Student: The target is UPF0235 protein E3J82_03340 from a Thorarchaeota archaeon.

Target sequence: MCPTYMSKMVVEDTADGVLLRVVVKPKSRTRTFIAEIGVESVNLNLRAPAREGKANAELLKRVAKLLKLSTADVVLVSGSKSRDKTLLIRGVMADRVLGALQAVKNNK

Starting antibody Fv, numbered sequentially along each chain: VH: EVKLVESGGGLVKPGGSLKLSCAASGFTFSDSRMSWIRQTPEKRLEWVATIYGGDGNIYYPDSVKGRFTISKDNARNTLYLQMSSLRSGDTALYYCTRYVGGPEYGMVWGQGTTVTVSS VL: DVLMTQTPLSLPVSLGDQASISCRSSQSLQYYNNVTFLEWYLQKPGQSPKLLIYKVSNRASGVPDRFSGSGSGTDFTLKISRVEAEDLGVYYCFQDSVKSTTFGSGTKLEIK

Structure prediction before any mutation:
Amino acid sequence: MCPTYMSKMVVEDTADGVLLRVVVKPKSRTRTFIAEIGVESVNLNLRAPAREGKANAELLKRVAKLLKLSTADVVLVSGSKSRDKTLLIRGVMADRVLGALQAVKNNK
Amino acid sequence: EVKLVESGGGLVKPGGSLKLSCAASGFTFSDSRMSWIRQTPEKRLEWVATIYGGDGNIYYPDSVKGRFTISKDNARNTLYLQMSSLRSGDTALYYCTRYVGGPEYGMVWGQGTTVTVSS
Amino acid sequence: DVLMTQTPLSLPVSLGDQASISCRSSQSLQYYNNVTFLEWYLQKPGQSPKLLIYKVSNRASGVPDRFSGSGSGTDFTLKISRVEAEDLGVYYCFQDSVKSTTFGSGTKLEIK
């Protein structure tokens, strides 16, 4: 059982919600949103360029849709100008977040 | 064209029960964070209950916990508040709200439905 | 619980005056890397509250630029540079957290 590196490094429960660590690749040509669920982060492919908020807006929208949450409850809290980003996800627990990501990754 | 229309308010005796409804349209209901917020006769705004999108968490302040239940019917786009063990302090105008997000954040409010708890 | 204290509770003004409303929280609203979910709402007579300002200082769509918000930590301010008749009503500050949300007691902006 590897719950520590799967749940505590990629996702983390806090008093204010779930922290989700991602690495984004902007202007990706692939249709696959989730490239990899790694030890410390989830690698995500975005279509939008890394230009002023476009990739960030796509990221928040696609993560919210994947989790079936309001975009109000998926908040970029670190890495606005970096490929390494941290999202705060409100109103759910870490196990649901990780489970949803794994389900999407496994279903193509 | 977001619309929130509350109903089900009325006069009820202390200790009684009442179920409020909020008919919603113009947005993706199942994914939305929805709340009940009440305005007392003294014009104070008090949060009453929140349900997060999907199968998300539900939260209540201590003042109503155990007496009120928020729920939703995604097929009917309807939010509910089941109230029980009502007290005079629960007298208020009850608003249904939807919290909108990115790029802006904030609540959109219905017109409210009045609950009066009086002997 | 996060307590939100507004001052003043009543603010009489003449049209064209500048108005300033203060909101203080019992604990810091600065979440993770400077994110602060503090909002201002205006409730005009006979209407539901409507959003003016979100995330401390951002005007909602359609809100005139005479409204501005500022502050950080526990201290927040809403300013109206030149009060107009349509600005009269009750102003509420609001904090949004996962486990609870709280409003200030309200500030009634009224003509003297």

All structures and binding outcomes here are computed predictions, not measurements.

Is heavy-chain D31N with light-chain K99P good or bad for binding?

Tutor: Very bad, by the prediction. In CDR-H1, heavy-chain Asp31 rests against target Lys68 and shares a backbone hydrogen bond with target Ser70, while light-chain Lys99 in CDR-L3 makes no lasting contact. The variant cannot be placed reliably on the target, so contacts cannot say which mutation is responsible.

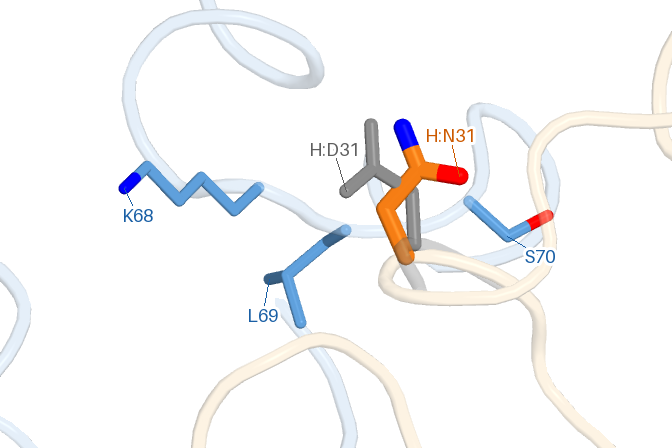
Heavy-chain D31N is overlaid on the earlier pose, with the old side chain gray, the new one orange, and target Lys68, Leu69 and Ser70 blue. In every panel, a dashed line is a polar contact in that particular model; the description keeps to bonds found in a majority of the models.

Student: Does light-chain Y31K damage the interface?

Tutor: No, it is predicted to benefit binding, and this becomes the working design. The CDR-L1 tyrosine lies against target Asp16. Lysine keeps that contact and adds a salt bridge, which probably explains the gain. Nearby, light-chain Tyr32 picks up target Leu88, and the hydrogen bond to target Val77's backbone passes from light-chain Asn33 to Asn34.

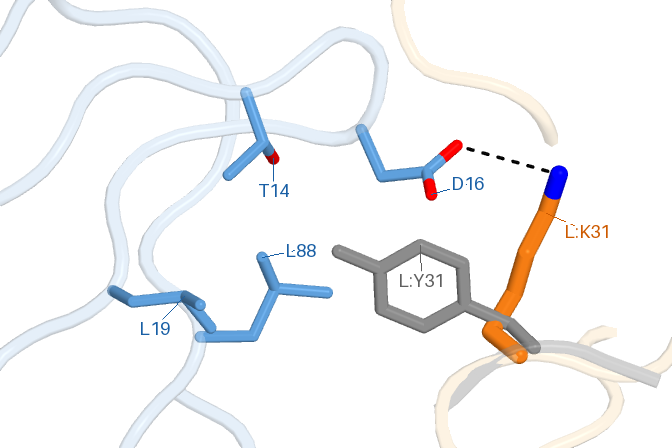
Light-chain Y31K is shown with target Thr14, Asp16, Leu19 and Leu88.

Student: Is the variant with heavy-chain D31P and light-chain Y32N predicted to bind more strongly?

Tutor: No, far more weakly, with no dependable pose. Light-chain Tyr32 hydrogen-bonds to target Thr14 and covers target Asp16, Leu19, Val77 and Leu88. Asparagine may be too small and polar for that largely hydrophobic patch, while proline could distort the heavy-chain backbone that binds target Ser70.

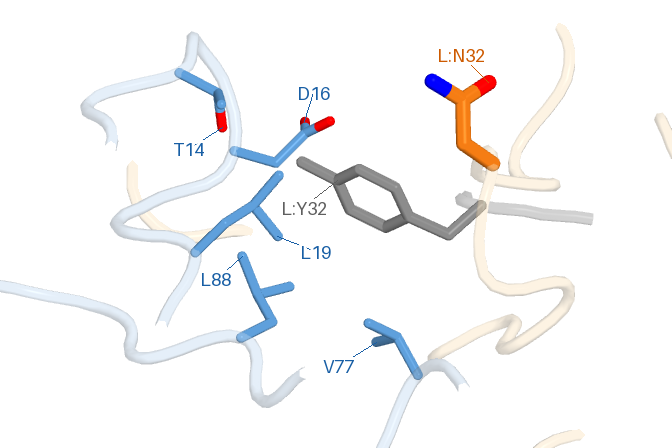
Light-chain Y32N is overlaid on the earlier pose near target Thr14, Leu19, Val77 and Leu88.

Student: How would you categorise heavy-chain V100T with light-chain K31Y: affinity-enhancing, reducing or neutral?

Tutor: Affinity-reducing, as modelled. Heavy-chain position 100 in CDR-H3 only grazes target Ser70, Thr71 and Ala72 with either residue. Restoring the light-chain tyrosine removes the salt bridge to target Asp16, the likelier cause.

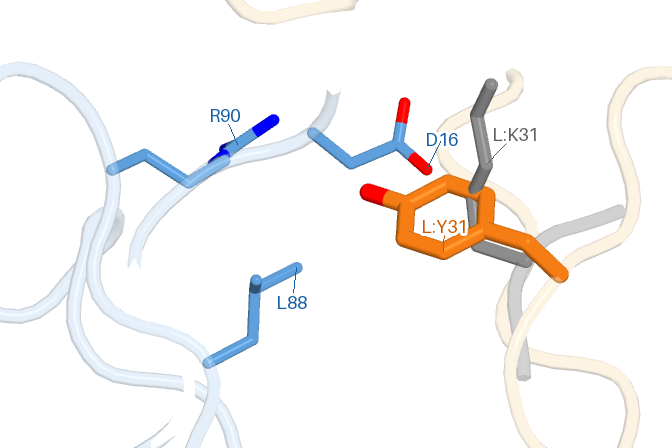
Light-chain K31Y is shown with target Asp16, Leu88 and Arg90.

Student: Could heavy-chain D31L with light-chain Y32F give a tighter hold?

Tutor: No, the predicted hold is much looser, and no trustworthy pose emerges. Phenylalanine keeps the ring but lacks a hydroxyl to offer target Thr14, and leucine removes a negative charge beside target Lys68. Either could matter.

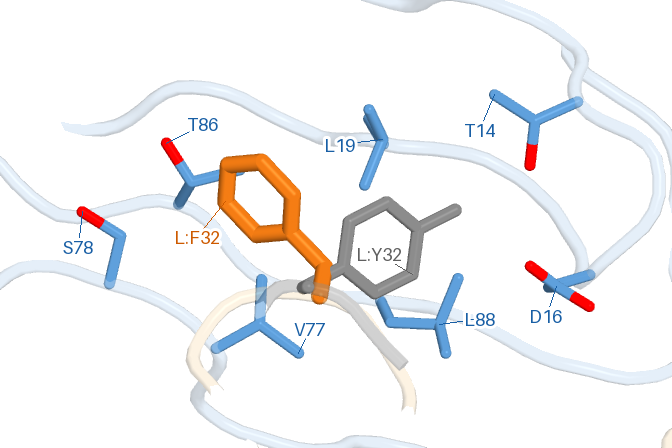
Light-chain Y32F is overlaid on the earlier pose near target Thr14, Leu19, Val77 and Leu88.

Student: Good or bad for binding: heavy-chain D31N/Y99W?

Tutor: Neither, in the prediction, so the working design stays. Heavy-chain Asn31 keeps the aspartate's contacts and adds target Leu69. In CDR-H3, heavy-chain Tyr99 touches target Ala72 and bonds through its backbone to target Ser70, whereas tryptophan only brushes them. Since asparagine is tolerated here, suspicion for the first variant shifts toward light-chain K99P.

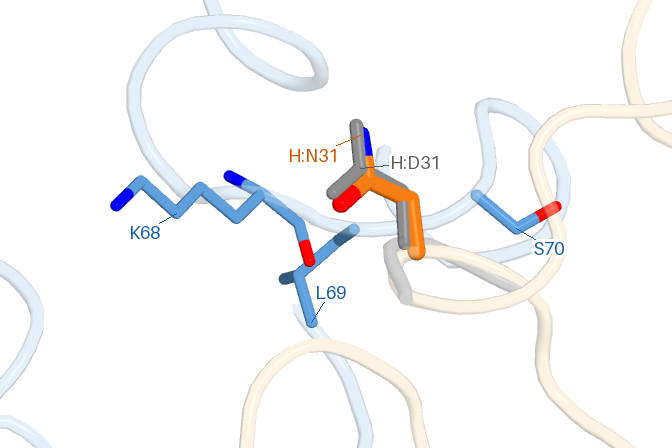
Heavy-chain D31N is shown with target Lys68, Leu69 and Ser70.

Student: Can you tell me whether heavy-chain N57G with light-chain K31Y damages the interface?

Tutor: Yes, binding is expected to suffer. Glycine keeps heavy-chain Asn57's backbone hydrogen bond from CDR-H2 to target Gly91 but loses the packing there. The salt bridge to target Asp16 also goes, so the glycine's own cost is unclear.

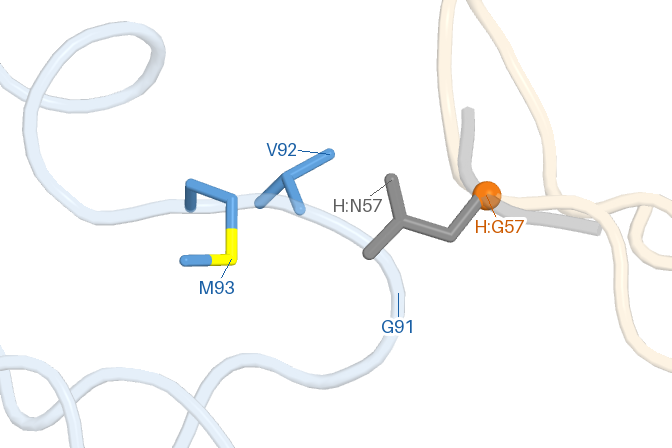
Heavy-chain N57G is shown with target Gly91, Val92 and Met93.

Student: Is binding predicted to be stronger with heavy-chain R33G and light-chain K99P?

Tutor: No, it appears far weaker, without a convincing bound arrangement. Heavy-chain Arg33 in CDR-H1 forms a salt bridge with target Asp73, despite lying near the like-charged target Arg90. Glycine gives up that bridge, but the already suspect proline could also be distorting CDR-L3.

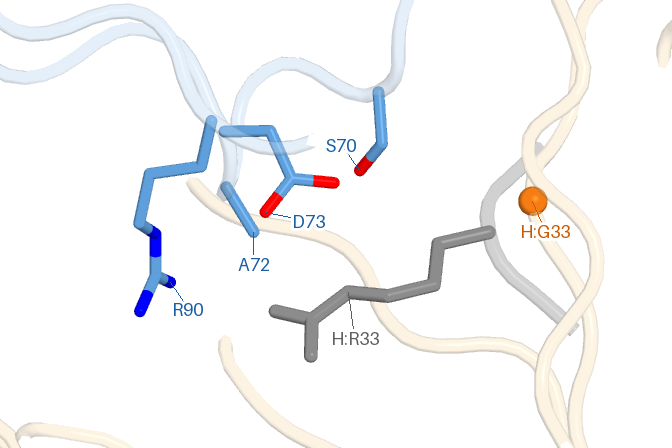
Heavy-chain R33G is overlaid on the earlier pose near target Asp73 and Arg90.

Student: Is light-chain K31Y/V35I affinity-enhancing, reducing or neutral?

Tutor: It is computed to reduce affinity. Light-chain Val35 in CDR-L1 meets target Val75 and Val77, while the larger isoleucine retains only the latter. The lost salt bridge to target Asp16 could again be explanation enough.

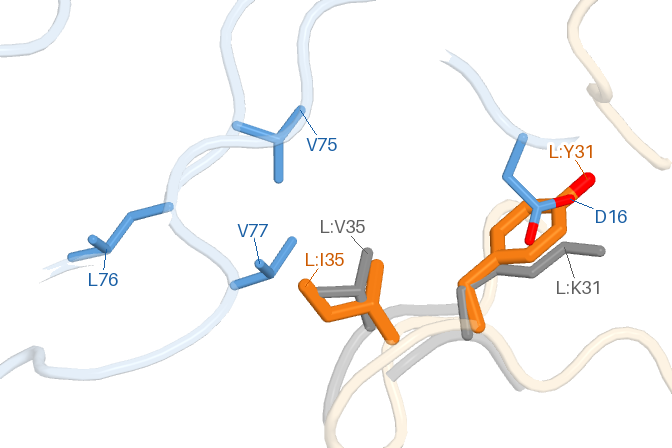
Light-chain K31Y/V35I is shown with target Asp16, Val75, Leu76 and Val77.

Student: Could heavy-chain G54N/G102D tighten the hold?

Tutor: Yes, a tighter hold is predicted, and both mutations join the working design. In CDR-H2, heavy-chain Asn54 keeps glycine's backbone hydrogen bond with target Lys68, now packs against that residue, and bonds through its backbone to target Arg96. In CDR-H3, heavy-chain Gly102 hardly reaches target Thr71, but aspartate's backbone hydrogen-bonds to it. Replacing flexible glycines may steady both loops, though their contributions cannot be separated.

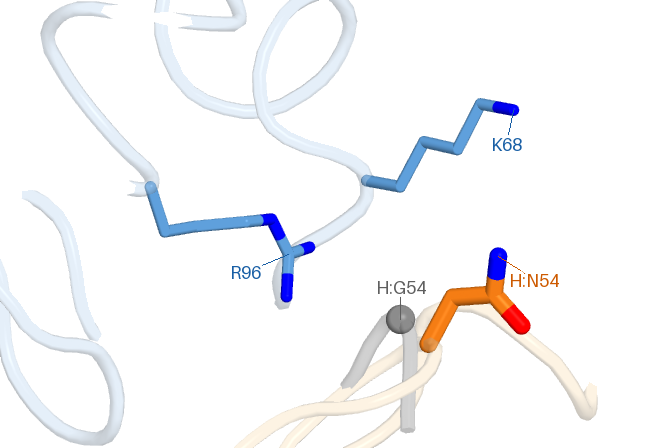
Heavy-chain G54N is shown with target Lys68 and Arg96.

Student: Is heavy-chain Y99R with light-chain V98T good or bad for binding?

Tutor: Good, according to the prediction, and both are carried forward. Light-chain Val98 in CDR-L3 sits against target Asp16 and Arg90. Threonine has a similar shape plus a hydroxyl, keeping that fit while hydrogen-bonding to the aspartate's backbone and to the arginine. Heavy-chain Arg99 still touches target Ala72 but loses the bond to target Ser70. The threonine offers the clearer rationale, but neither mutation is tested alone.

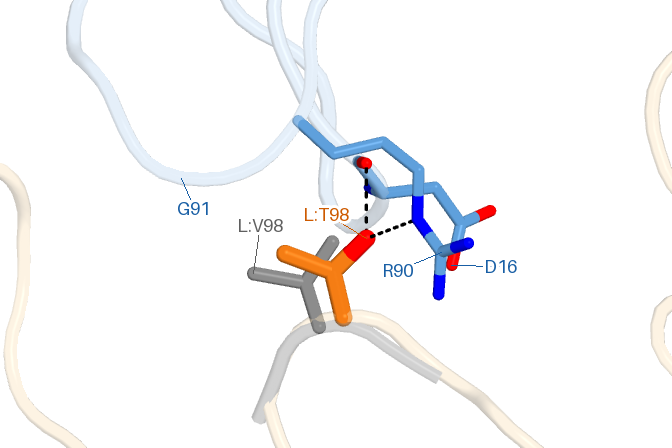
Light-chain V98T is shown with target Asp16, Arg90 and Gly91.

Student: Would heavy-chain D102G with light-chain Y32V damage the interface?

Tutor: Yes, predicted binding suffers greatly, and the antibody sits differently. Light-chain Val32 leaves the tyrosine's hydrophobic patch and merely skims target Lys68. Heavy-chain position 102 trades its bond to target Thr71 for a backbone bond with target Ala15. Losing the aromatic anchor, loosening CDR-H3, or both could explain the shift.

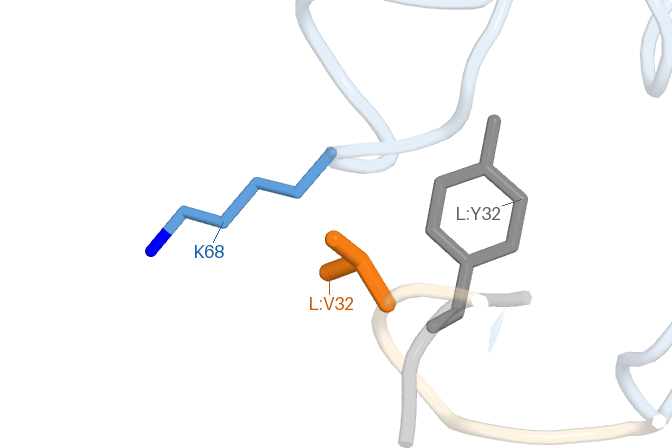
Light-chain Y32V is shown near target Lys68, with the old binder overlaid on the new pose.

Student: Is the light-chain F37Y variant predicted to bind more strongly?

Tutor: No, much more weakly, and its placement becomes uncertain. Light-chain Phe37 in CDR-L1 nestles against target Val75 and Arg90. Tyrosine adds only a hydroxyl, so the site probably lacks either room or a hydrogen-bond partner for it.

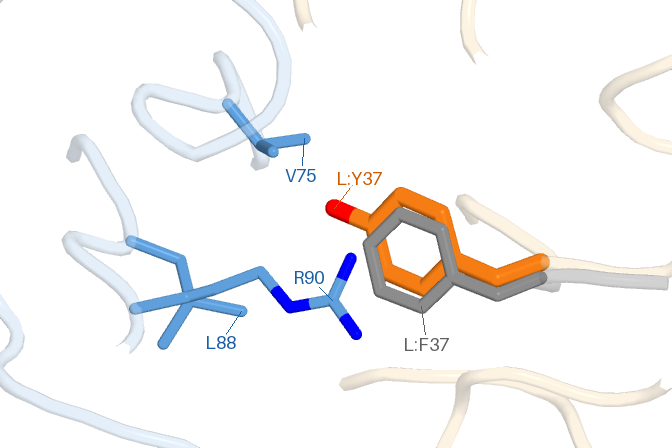
Light-chain F37Y is overlaid on the earlier pose near target Val75, Leu88 and Arg90.

Student: How would you categorise the effect of heavy-chain D31L on affinity?

Tutor: Strongly affinity-reducing in the prediction, with no reliable pose. A bulkier hydrophobic residue seems ill suited beside target Lys68 and Ser70, where aspartate and asparagine both fit. This mutation could also account for the earlier loss alongside light-chain Y32F, leaving that phenylalanine's effect unknown.

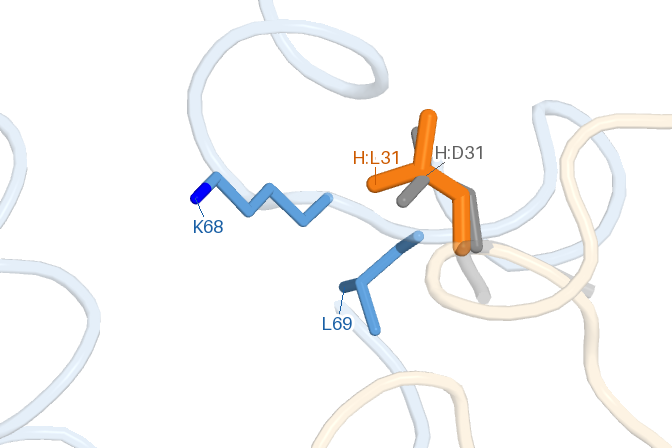
Heavy-chain D31L is overlaid on the earlier pose near target Lys68 and Leu69.

Student: Could light-chain K31Y/T98V give a tighter hold?

Tutor: No, the modelled hold is looser. Both positions keep their packing, but the salt bridge to target Asp16 and the threonine's hydrogen bonds disappear. Light-chain Tyr32 also loses target Thr14 and Leu88. Packing alone seems a poor substitute for polar partners here.

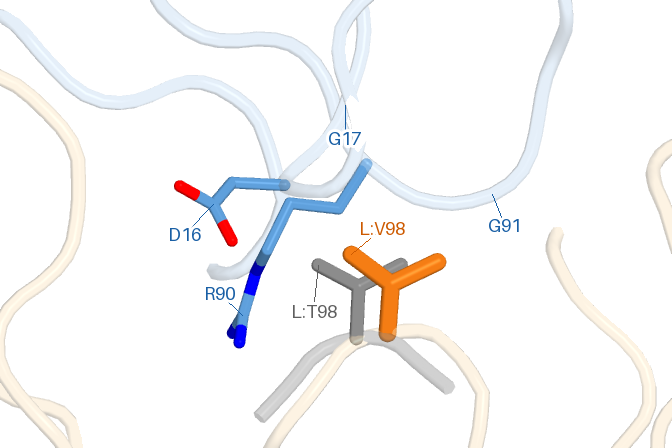
Light-chain T98V is shown with target Asp16, Gly17, Arg90 and Gly91.

Student: Which design is best overall?

Tutor: The one carrying heavy-chain G54N/Y99R/G102D and light-chain Y31K/V98T. It is predicted to bind far better than the start, with a confidently modelled interface.

Final sequence: VH: EVKLVESGGGLVKPGGSLKLSCAASGFTFSDSRMSWIRQTPEKRLEWVATIYGNDGNIYYPDSVKGRFTISKDNARNTLYLQMSSLRSGDTALYYCTRRVGDPEYGMVWGQGTTVTVSS VL: DVLMTQTPLSLPVSLGDQASISCRSSQSLQKYNNVTFLEWYLQKPGQSPKLLIYKVSNRASGVPDRFSGSGSGTDFTLKISRVEAEDLGVYYCFQDSTKSTTFGSGTKLEIK

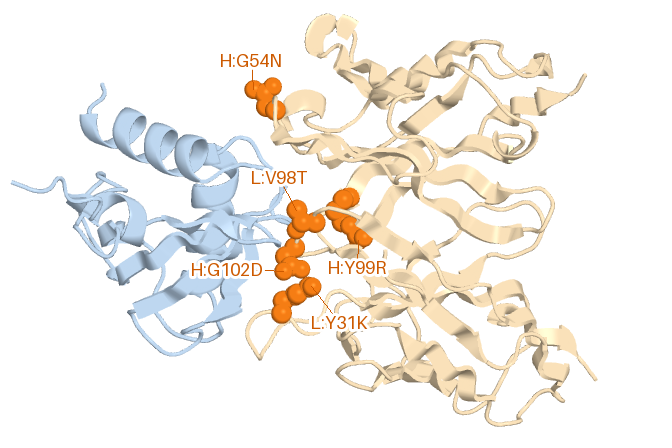
The final complex shows the target in pale blue, the binder in pale orange, and side chains that differ from the start as orange spheres.

Student: What does this target want from a binder?

Tutor: On the light chain, the predictions favor polar partners for target Asp16 and Arg90: a positive Lys31, a hydrogen-bonding Thr98, and the unvaried Asp96, which forms a salt bridge with the arginine. They also favor keeping the rings of light-chain Tyr32 and Phe37 against the target's hydrophobic strand residues Leu19, Val75, Val77 and Leu88.

On the heavy chain, they favor a small polar residue at position 31 and retain Arg33 opposite target Asp73, with Tyr52 and Asn57 against target Gly91. Heavy-chain Asn54 and Asp102 are favored as a pair over glycines, while the support for heavy-chain Arg99 is shared with light-chain Thr98.

The clearest things to avoid are heavy-chain D31L, light-chain F37Y and a return to light-chain Tyr31. Light-chain K99P and small replacements for light-chain Tyr32 also look unfavorable, though they appear only alongside other mutations.